Side-chain replacements in a nanobody against a HIT domain protein

The target was a HIT domain-containing protein from Mycoplasmatota.

Target sequence: MEEIHLTFKKIINRELASEIIYEDEKVIAIMDKFPYNPGHFLVITKNHSVNLKDSKTDDITYAFAKAVELANVRRKEGHFEDFKVVVNNGRDAGQVIDHLHIHIIPFYPKDKKEK

Starting nanobody sequence: EVQLVESGGGLVQPGGSLRLSCAASGFTISNYDMSWVRQAPGKGLEWIGRIDPEGDTAYNPSLKSLVTISRDNSKNTLYLQMNSLRAEDTATYYCARMTLELSLLLWLYGGALDYWGQGTTVTVSS

The predicted pose of the binder on its target:
Amino acid sequence: MEEIHLTFKKIINRELASEIIYEDEKVIAIMDKFPYNPGHFLVITKNHSVNLKDSKTDDITYAFAKAVELANVRRKEGHFEDFKVVVNNGRDAGQVIDHLHIHIIPFYPKDKKEK
Amino acid sequence: EVQLVESGGGLVQPGGSLRLSCAASGFTISNYDMSWVRQAPGKGLEWIGRIDPEGDTAYNPSLKSLVTISRDNSKNTLYLQMNSLRAEDTATYYCARMTLELSLLLWLYGGALDYWGQGTTVTVSS
């Protein structure tokens, strides 16, 4: 579907509402509306590239550094302690939106329960 | 082909409880992250929670005390237990096979994907 690949451009252009947690000239970070775990957010490059295969090195370096920075800020603020950094790079790896985005997924201690 | 069929909705009084079911066919639910979402009349989709292949759950913090997700792998069925129901819990409830990218598709195209069913409606009213 052609319009699905424009989702992030629409968010950047404020044509789709989102919860923006950070934005500068190169990236925008938004909370995932249907998170894997509470606090899951995305760091999305403003320059369009499909994924890590066709992105400029400078864009990749900046986006990953910013994603880790934002994750650590939120960690130090007490939102979570542990997290994964994920890029689904290609259709067989689970990518659906053809616009580079980095997932920051918080993970939490499991509840203890008696058997 | 993948199918998900939600059931168990209906009219319930405030303070009541209800268990919704989601029968899956065409795939084995214990191999996937599975999620519950809901849509109140005139509102957008709201995430309730998910269960992963190991059986670990995560919930929307605003609903965590009210809901429990479980499954029965022998029946290939996902469940949503809801307690202490309120009028604002009136909605159509959907189960879905979750991916990291599917949530954005739900947001943009809502209901158009083959990964969820027609939903089951819960009405909380006196």

All structures and outcomes were computed, and none was measured by experiment.

Candidate 1. The binder with S103F, L106H and L108M in CDR3 was predicted to outbind the starting design and became the baseline. Position 103 exchanged a hydrogen bond to target D32 for packing along target D32 and K33, while keeping target F34. H106 lay against F34 as leucine had, and M108 reached target I97 as well as I4. Broader packing may have helped, but no replacement could be credited alone.

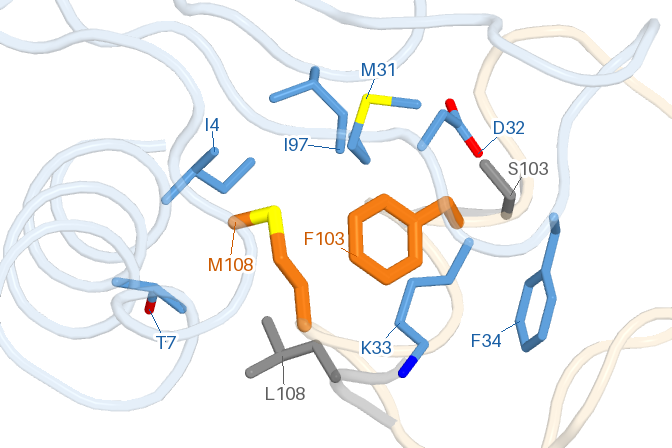
S103F and L108M near target I4, D32, K33, F34 and I97, with old side chains gray, new ones orange and target residues blue. In every panel, a dashed line is a polar contact in that particular model; a bond that most other predictions lack is treated as absent in the text.

Candidate 2. Edited by E101N, F103H and L104Y, the binder was expected to bind far less strongly than the baseline. No reliable pose emerged. Binder E101 had hydrogen-bonded to target H101 and the backbone of target V96 and I97, while binder L104 had nestled among target F8, L42 and I97. A shorter, neutral asparagine might have missed those bonds, and tyrosine might have crowded the leucine's site.

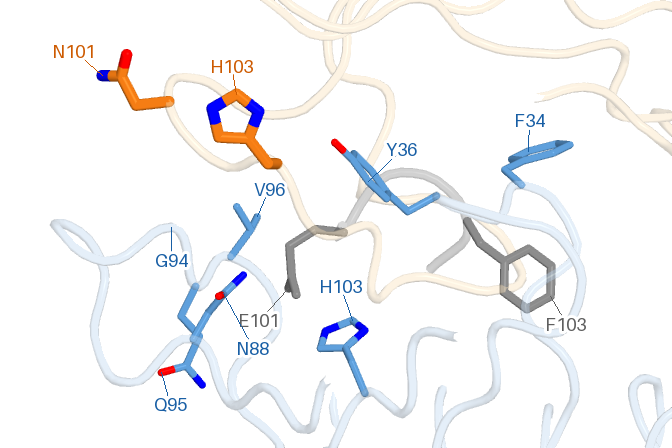
E101N and F103H, laid onto the baseline pose, near target F34, Q95, V96 and H103.

Candidate 3. In silico, M98Y and M108L raised affinity, and both were carried forward. At the base of CDR3, methionine had only rested on target Y36. Tyrosine covered target F34, P35 and Y36 and hydrogen-bonded to the backbone of F34 and Y36. The restored L108 kept target I4 and I97 and added T7, so either replacement could have contributed.

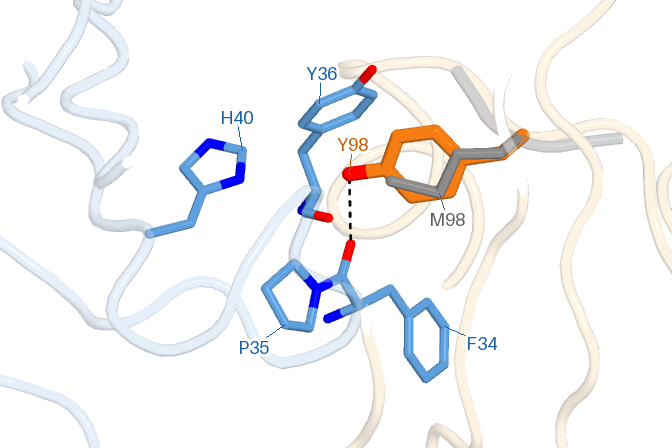
M98Y beside target F34, P35, Y36 and H40.

Candidate 4. The binder with Y98Q, F103S and A112P underperformed the baseline in the prediction. Q98 kept a backbone hydrogen bond to target F34 but lost the ring's packing. S103 regained the bond to target D32 and gave up target L16, while position 112 made no lasting contact before or after. Reduced nonpolar contact was a plausible cause.

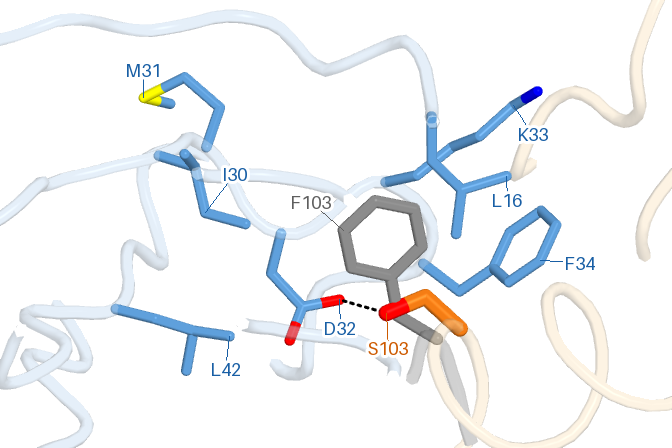
F103S near target L16, D32, K33 and F34.

Candidate 5. With Y98E and F103R, modelled binding was far weaker. The binder could not be placed with confidence, so its new contacts were unknown. Both aromatic rings had lain against the target loop running from D32 to Y36, where charged side chains were probably costly to bury.

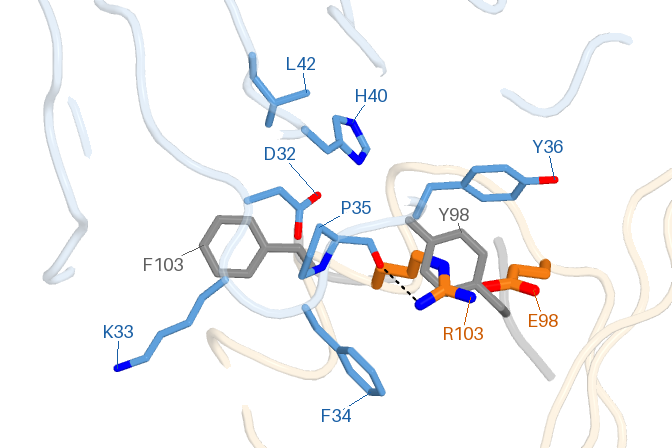
F103R and Y98E near target D32, K33, F34, P35 and Y36.

Candidate 6. Computed affinity fell sharply with D33Q, Y98A and F103R. In a shifted pose, Q33 in CDR1 leaned on target Y36, which aspartate had only grazed. Neither A98 nor R103 held a steady contact, however, and binder L100 left target Y36 and I105. The gains apparently could not offset the loosening of CDR3.

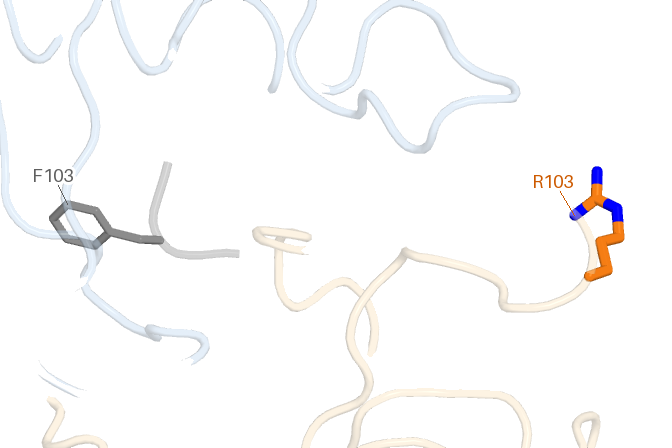
F103R, with the old binder laid onto the new pose and no target residue near enough to draw.

Candidate 7. The binder carrying R50W and W107R was predicted to fall far short of the baseline. Its placement was uncertain. R50 in CDR2 had hydrogen-bonded to target N37 and the backbone of target Y36, an arrangement that rigid tryptophan was unlikely to reproduce. Binder W107 had covered target I11, E15 and L16, a partly nonpolar patch perhaps less suited to arginine.

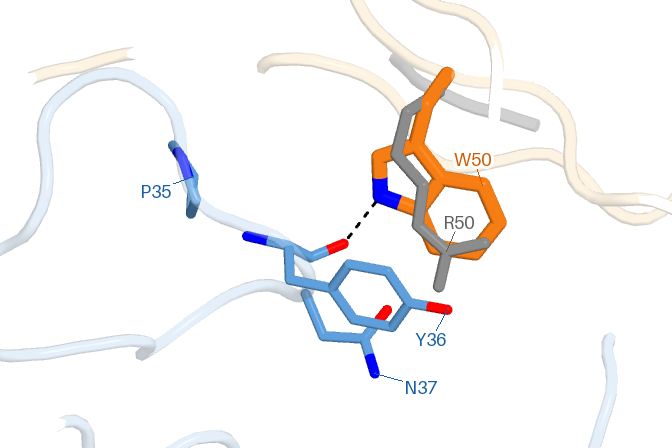
R50W beside target P35, Y36 and N37.

Candidate 8. Once edited by Y59F and F103P, the binder was expected to bind much less strongly. Position 59 in CDR2 merely brushed target P38 with either ring. P103 lost the phenylalanine's contacts, the pose moved, and binder L104 left target F8 and L42. Binder E101 also lost its backbone bond to target I97. Proline, which restricts the backbone and lacks an amide hydrogen, may have distorted this part of CDR3.

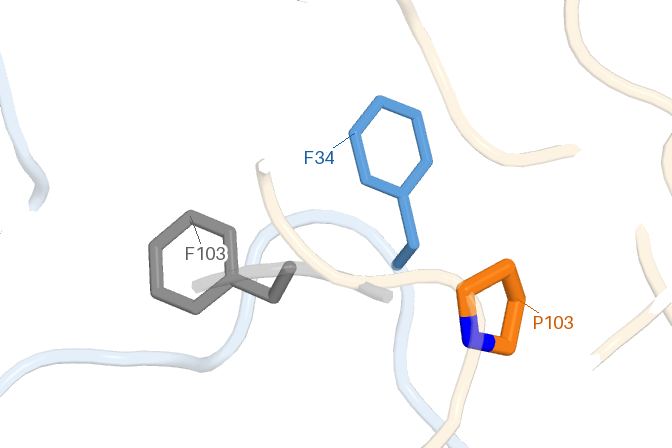
F103P near target F34, with the old binder laid onto the new pose.

Candidate 9. In silico, Y98F and F103S lowered affinity. F98 still met target P35 and Y36 but, lacking the hydroxyl, made no hydrogen bonds to the target backbone. S103 again bonded to target D32 and lost L16, while binder L100 and L104 parted from target Y36 and L42, respectively. The cost could not be assigned to either replacement alone.

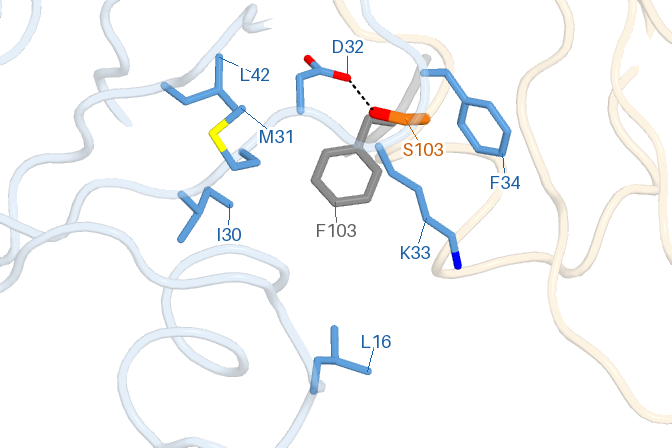
F103S beside target L16, D32, K33, F34 and L42.

Candidate 10. The binder with Y59F and L100N was predicted to underperform the baseline by a wide margin. Position 59 remained marginal. L100 had sat against target Y36, H103 and I105, whereas N100 found no stable partner and the binder adopted a different pose. Since the two side chains are similar in size, this suggested a need for hydrophobic character.

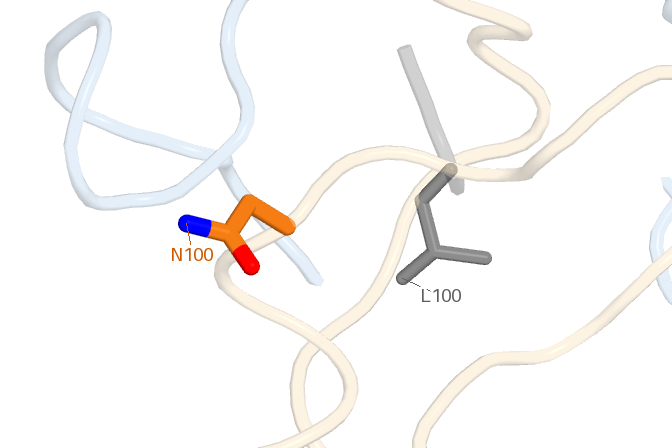
L100N, with the old binder laid onto the new pose and no target residue within drawing range.

Candidate 11. With Y59D and F103N, the binder was computed to bind far more weakly. No dependable pose was found to explain the loss. Both replacements exchanged a ring for a small polar group, one at the fringe near target P38 and the other against target L16, D32, K33 and F34.

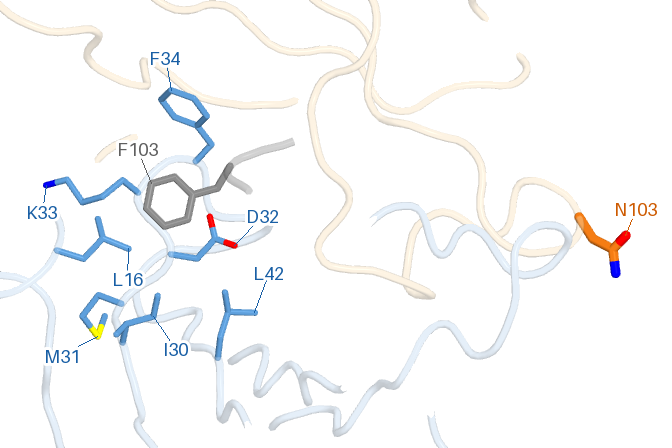
F103N, laid onto the baseline pose, near target L16, D32, K33 and F34.

Candidate 12. D33T and Y98L left predicted affinity about unchanged, and the baseline was retained. L98 packed against target F34 and Y36 without tyrosine's hydrogen bonds. Meanwhile T33 made fuller contact with target Y36, and binder D52 gained a hydrogen bond to it. Either these gains compensated, or nonpolar packing supplied much of what position 98 needed.

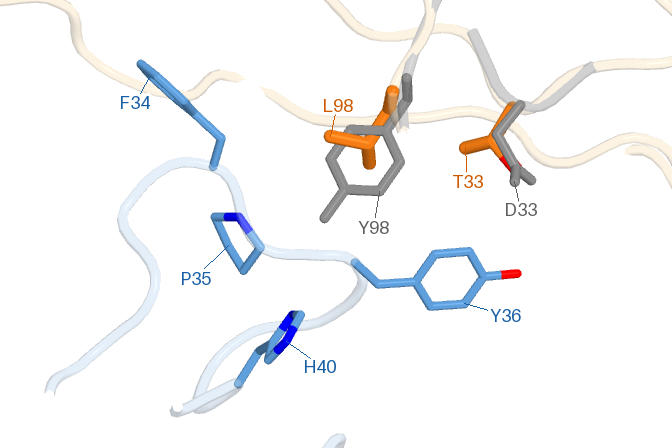
Y98L and D33T near target F34, P35, Y36 and H40.

Candidate 13. The binder bearing A58L, L102H and F103H fell far below the baseline in predicted binding. It yielded no trustworthy pose. A58 in CDR2 had touched target N37, and both L102 and F103 had touched target F34. Added bulk at the first site or added polarity at the second could have been responsible.

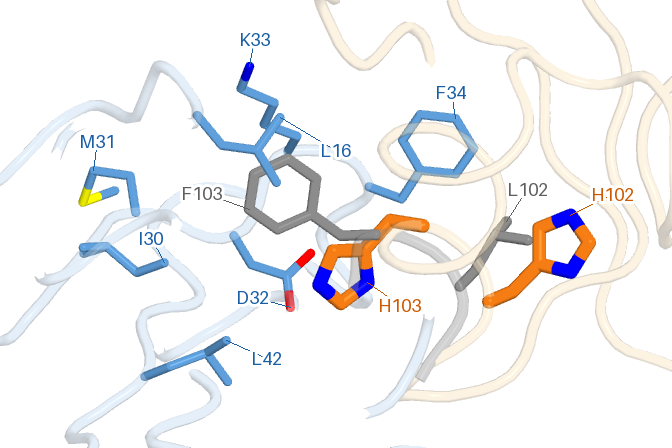
F103H and L102H near target L16, D32, K33 and F34.

Candidate 14. Edited by Y59F and W107R, the binder was expected to bind less strongly. F59 stayed peripheral, while R107 only skimmed target L16 where tryptophan had spanned I11, E15 and L16. Binder L104 also lost target L42 and H101. Removal of the broad indole surface seemed the likelier cause, and the milder decline hinted that R50W had added to the damage in candidate 7.

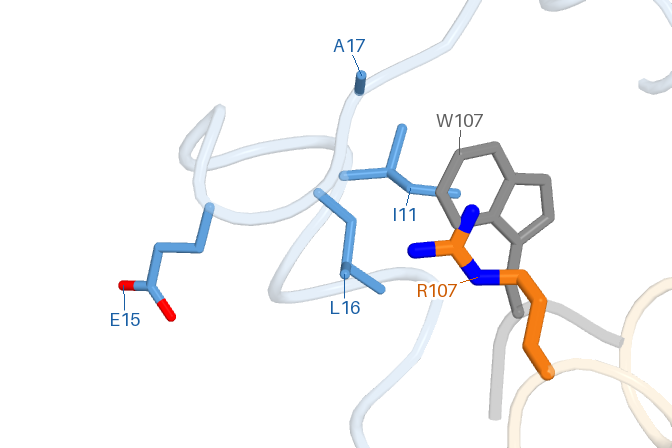
W107R beside target I11, E15, L16 and A17.

Candidate 15. In silico, L102Q and F103S raised affinity, giving a new baseline. Q102 left target F34 and lightly touched V96, while S103 kept only F34. As the pose shifted, binder V37, L105 and W107 gained target F34, I4 and K33, respectively, although L104 and L105 lost other contacts. These exchanges did not clearly explain the gain. F103S had accompanied losses in candidates 4 and 9, but both of those had also removed Y98.

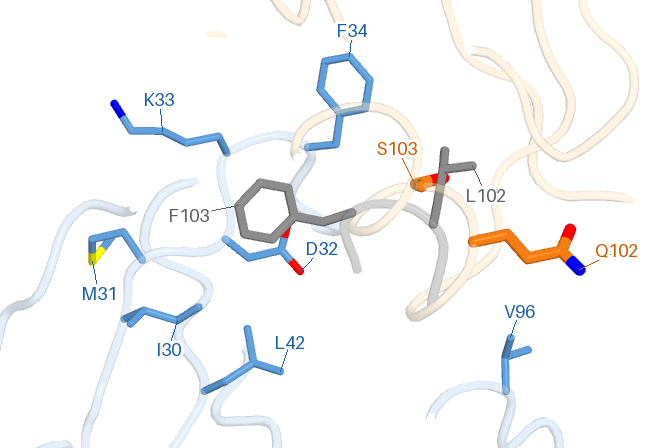
F103S and L102Q near target D32, K33, F34 and V96.

Candidate 16. The binder with R50S, L104I and Y109H was predicted to bind far more weakly than the new baseline. S50 lost arginine's hydrogen bonds to target Y36 and N37, and H109 lost tyrosine's bond to target T7. I104 kept target F8 and L42 and traded D32 for I97, so the missing polar contacts seemed the more probable cause.

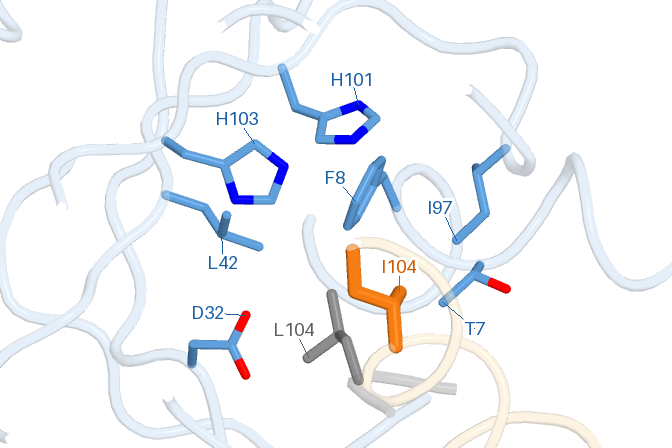
L104I among target F8, D32, L42 and I97.

The best design was candidate 15, which differed from the start by M98Y, L102Q and L106H. It was predicted to bind far better than the starting nanobody, with moderate confidence in the modelled interface.

Final sequence: EVQLVESGGGLVQPGGSLRLSCAASGFTISNYDMSWVRQAPGKGLEWIGRIDPEGDTAYNPSLKSLVTISRDNSKNTLYLQMNSLRAEDTATYYCARYTLEQSLLHWLYGGALDYWGQGTTVTVSS

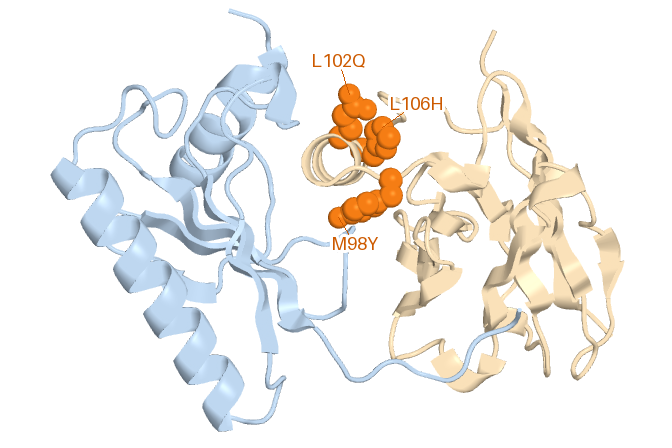
The final complex, with the target pale blue, the binder pale orange and side chains that differ from the start as orange spheres.

The predictions favored a binder that enclosed the target's F34–P38 loop. Framework V37, L45 and W47, together with CDR3 H106 and W107, surrounded target F34, while binder R50 and Y98 hydrogen-bonded to the loop's backbone. Tyrosine was favored at 98, although leucine did about as well alongside D33T. At the edge, binder D56 and K64 formed salt bridges with target K110 and D111.

Along CDR3, the favored pattern was hydrophobic L100 against target H103 and I105, E101 bonding to target H101 and the V96–I97 backbone, and aliphatic L104 against target F8 and L42. Leucines at 105 and 108, a large aromatic at 107 and Y109 bonding to target T7 completed it. Position 103 accepted serine or phenylalanine, with the best prediction pairing S103 with Q102.

The predictions disfavored designs with histidine, arginine, asparagine or proline at 103, glutamate or alanine at 98, asparagine at 100, arginine at 107, or the loss of R50. Each was tried only alongside other replacements, so these cautions applied most firmly to the combinations examined.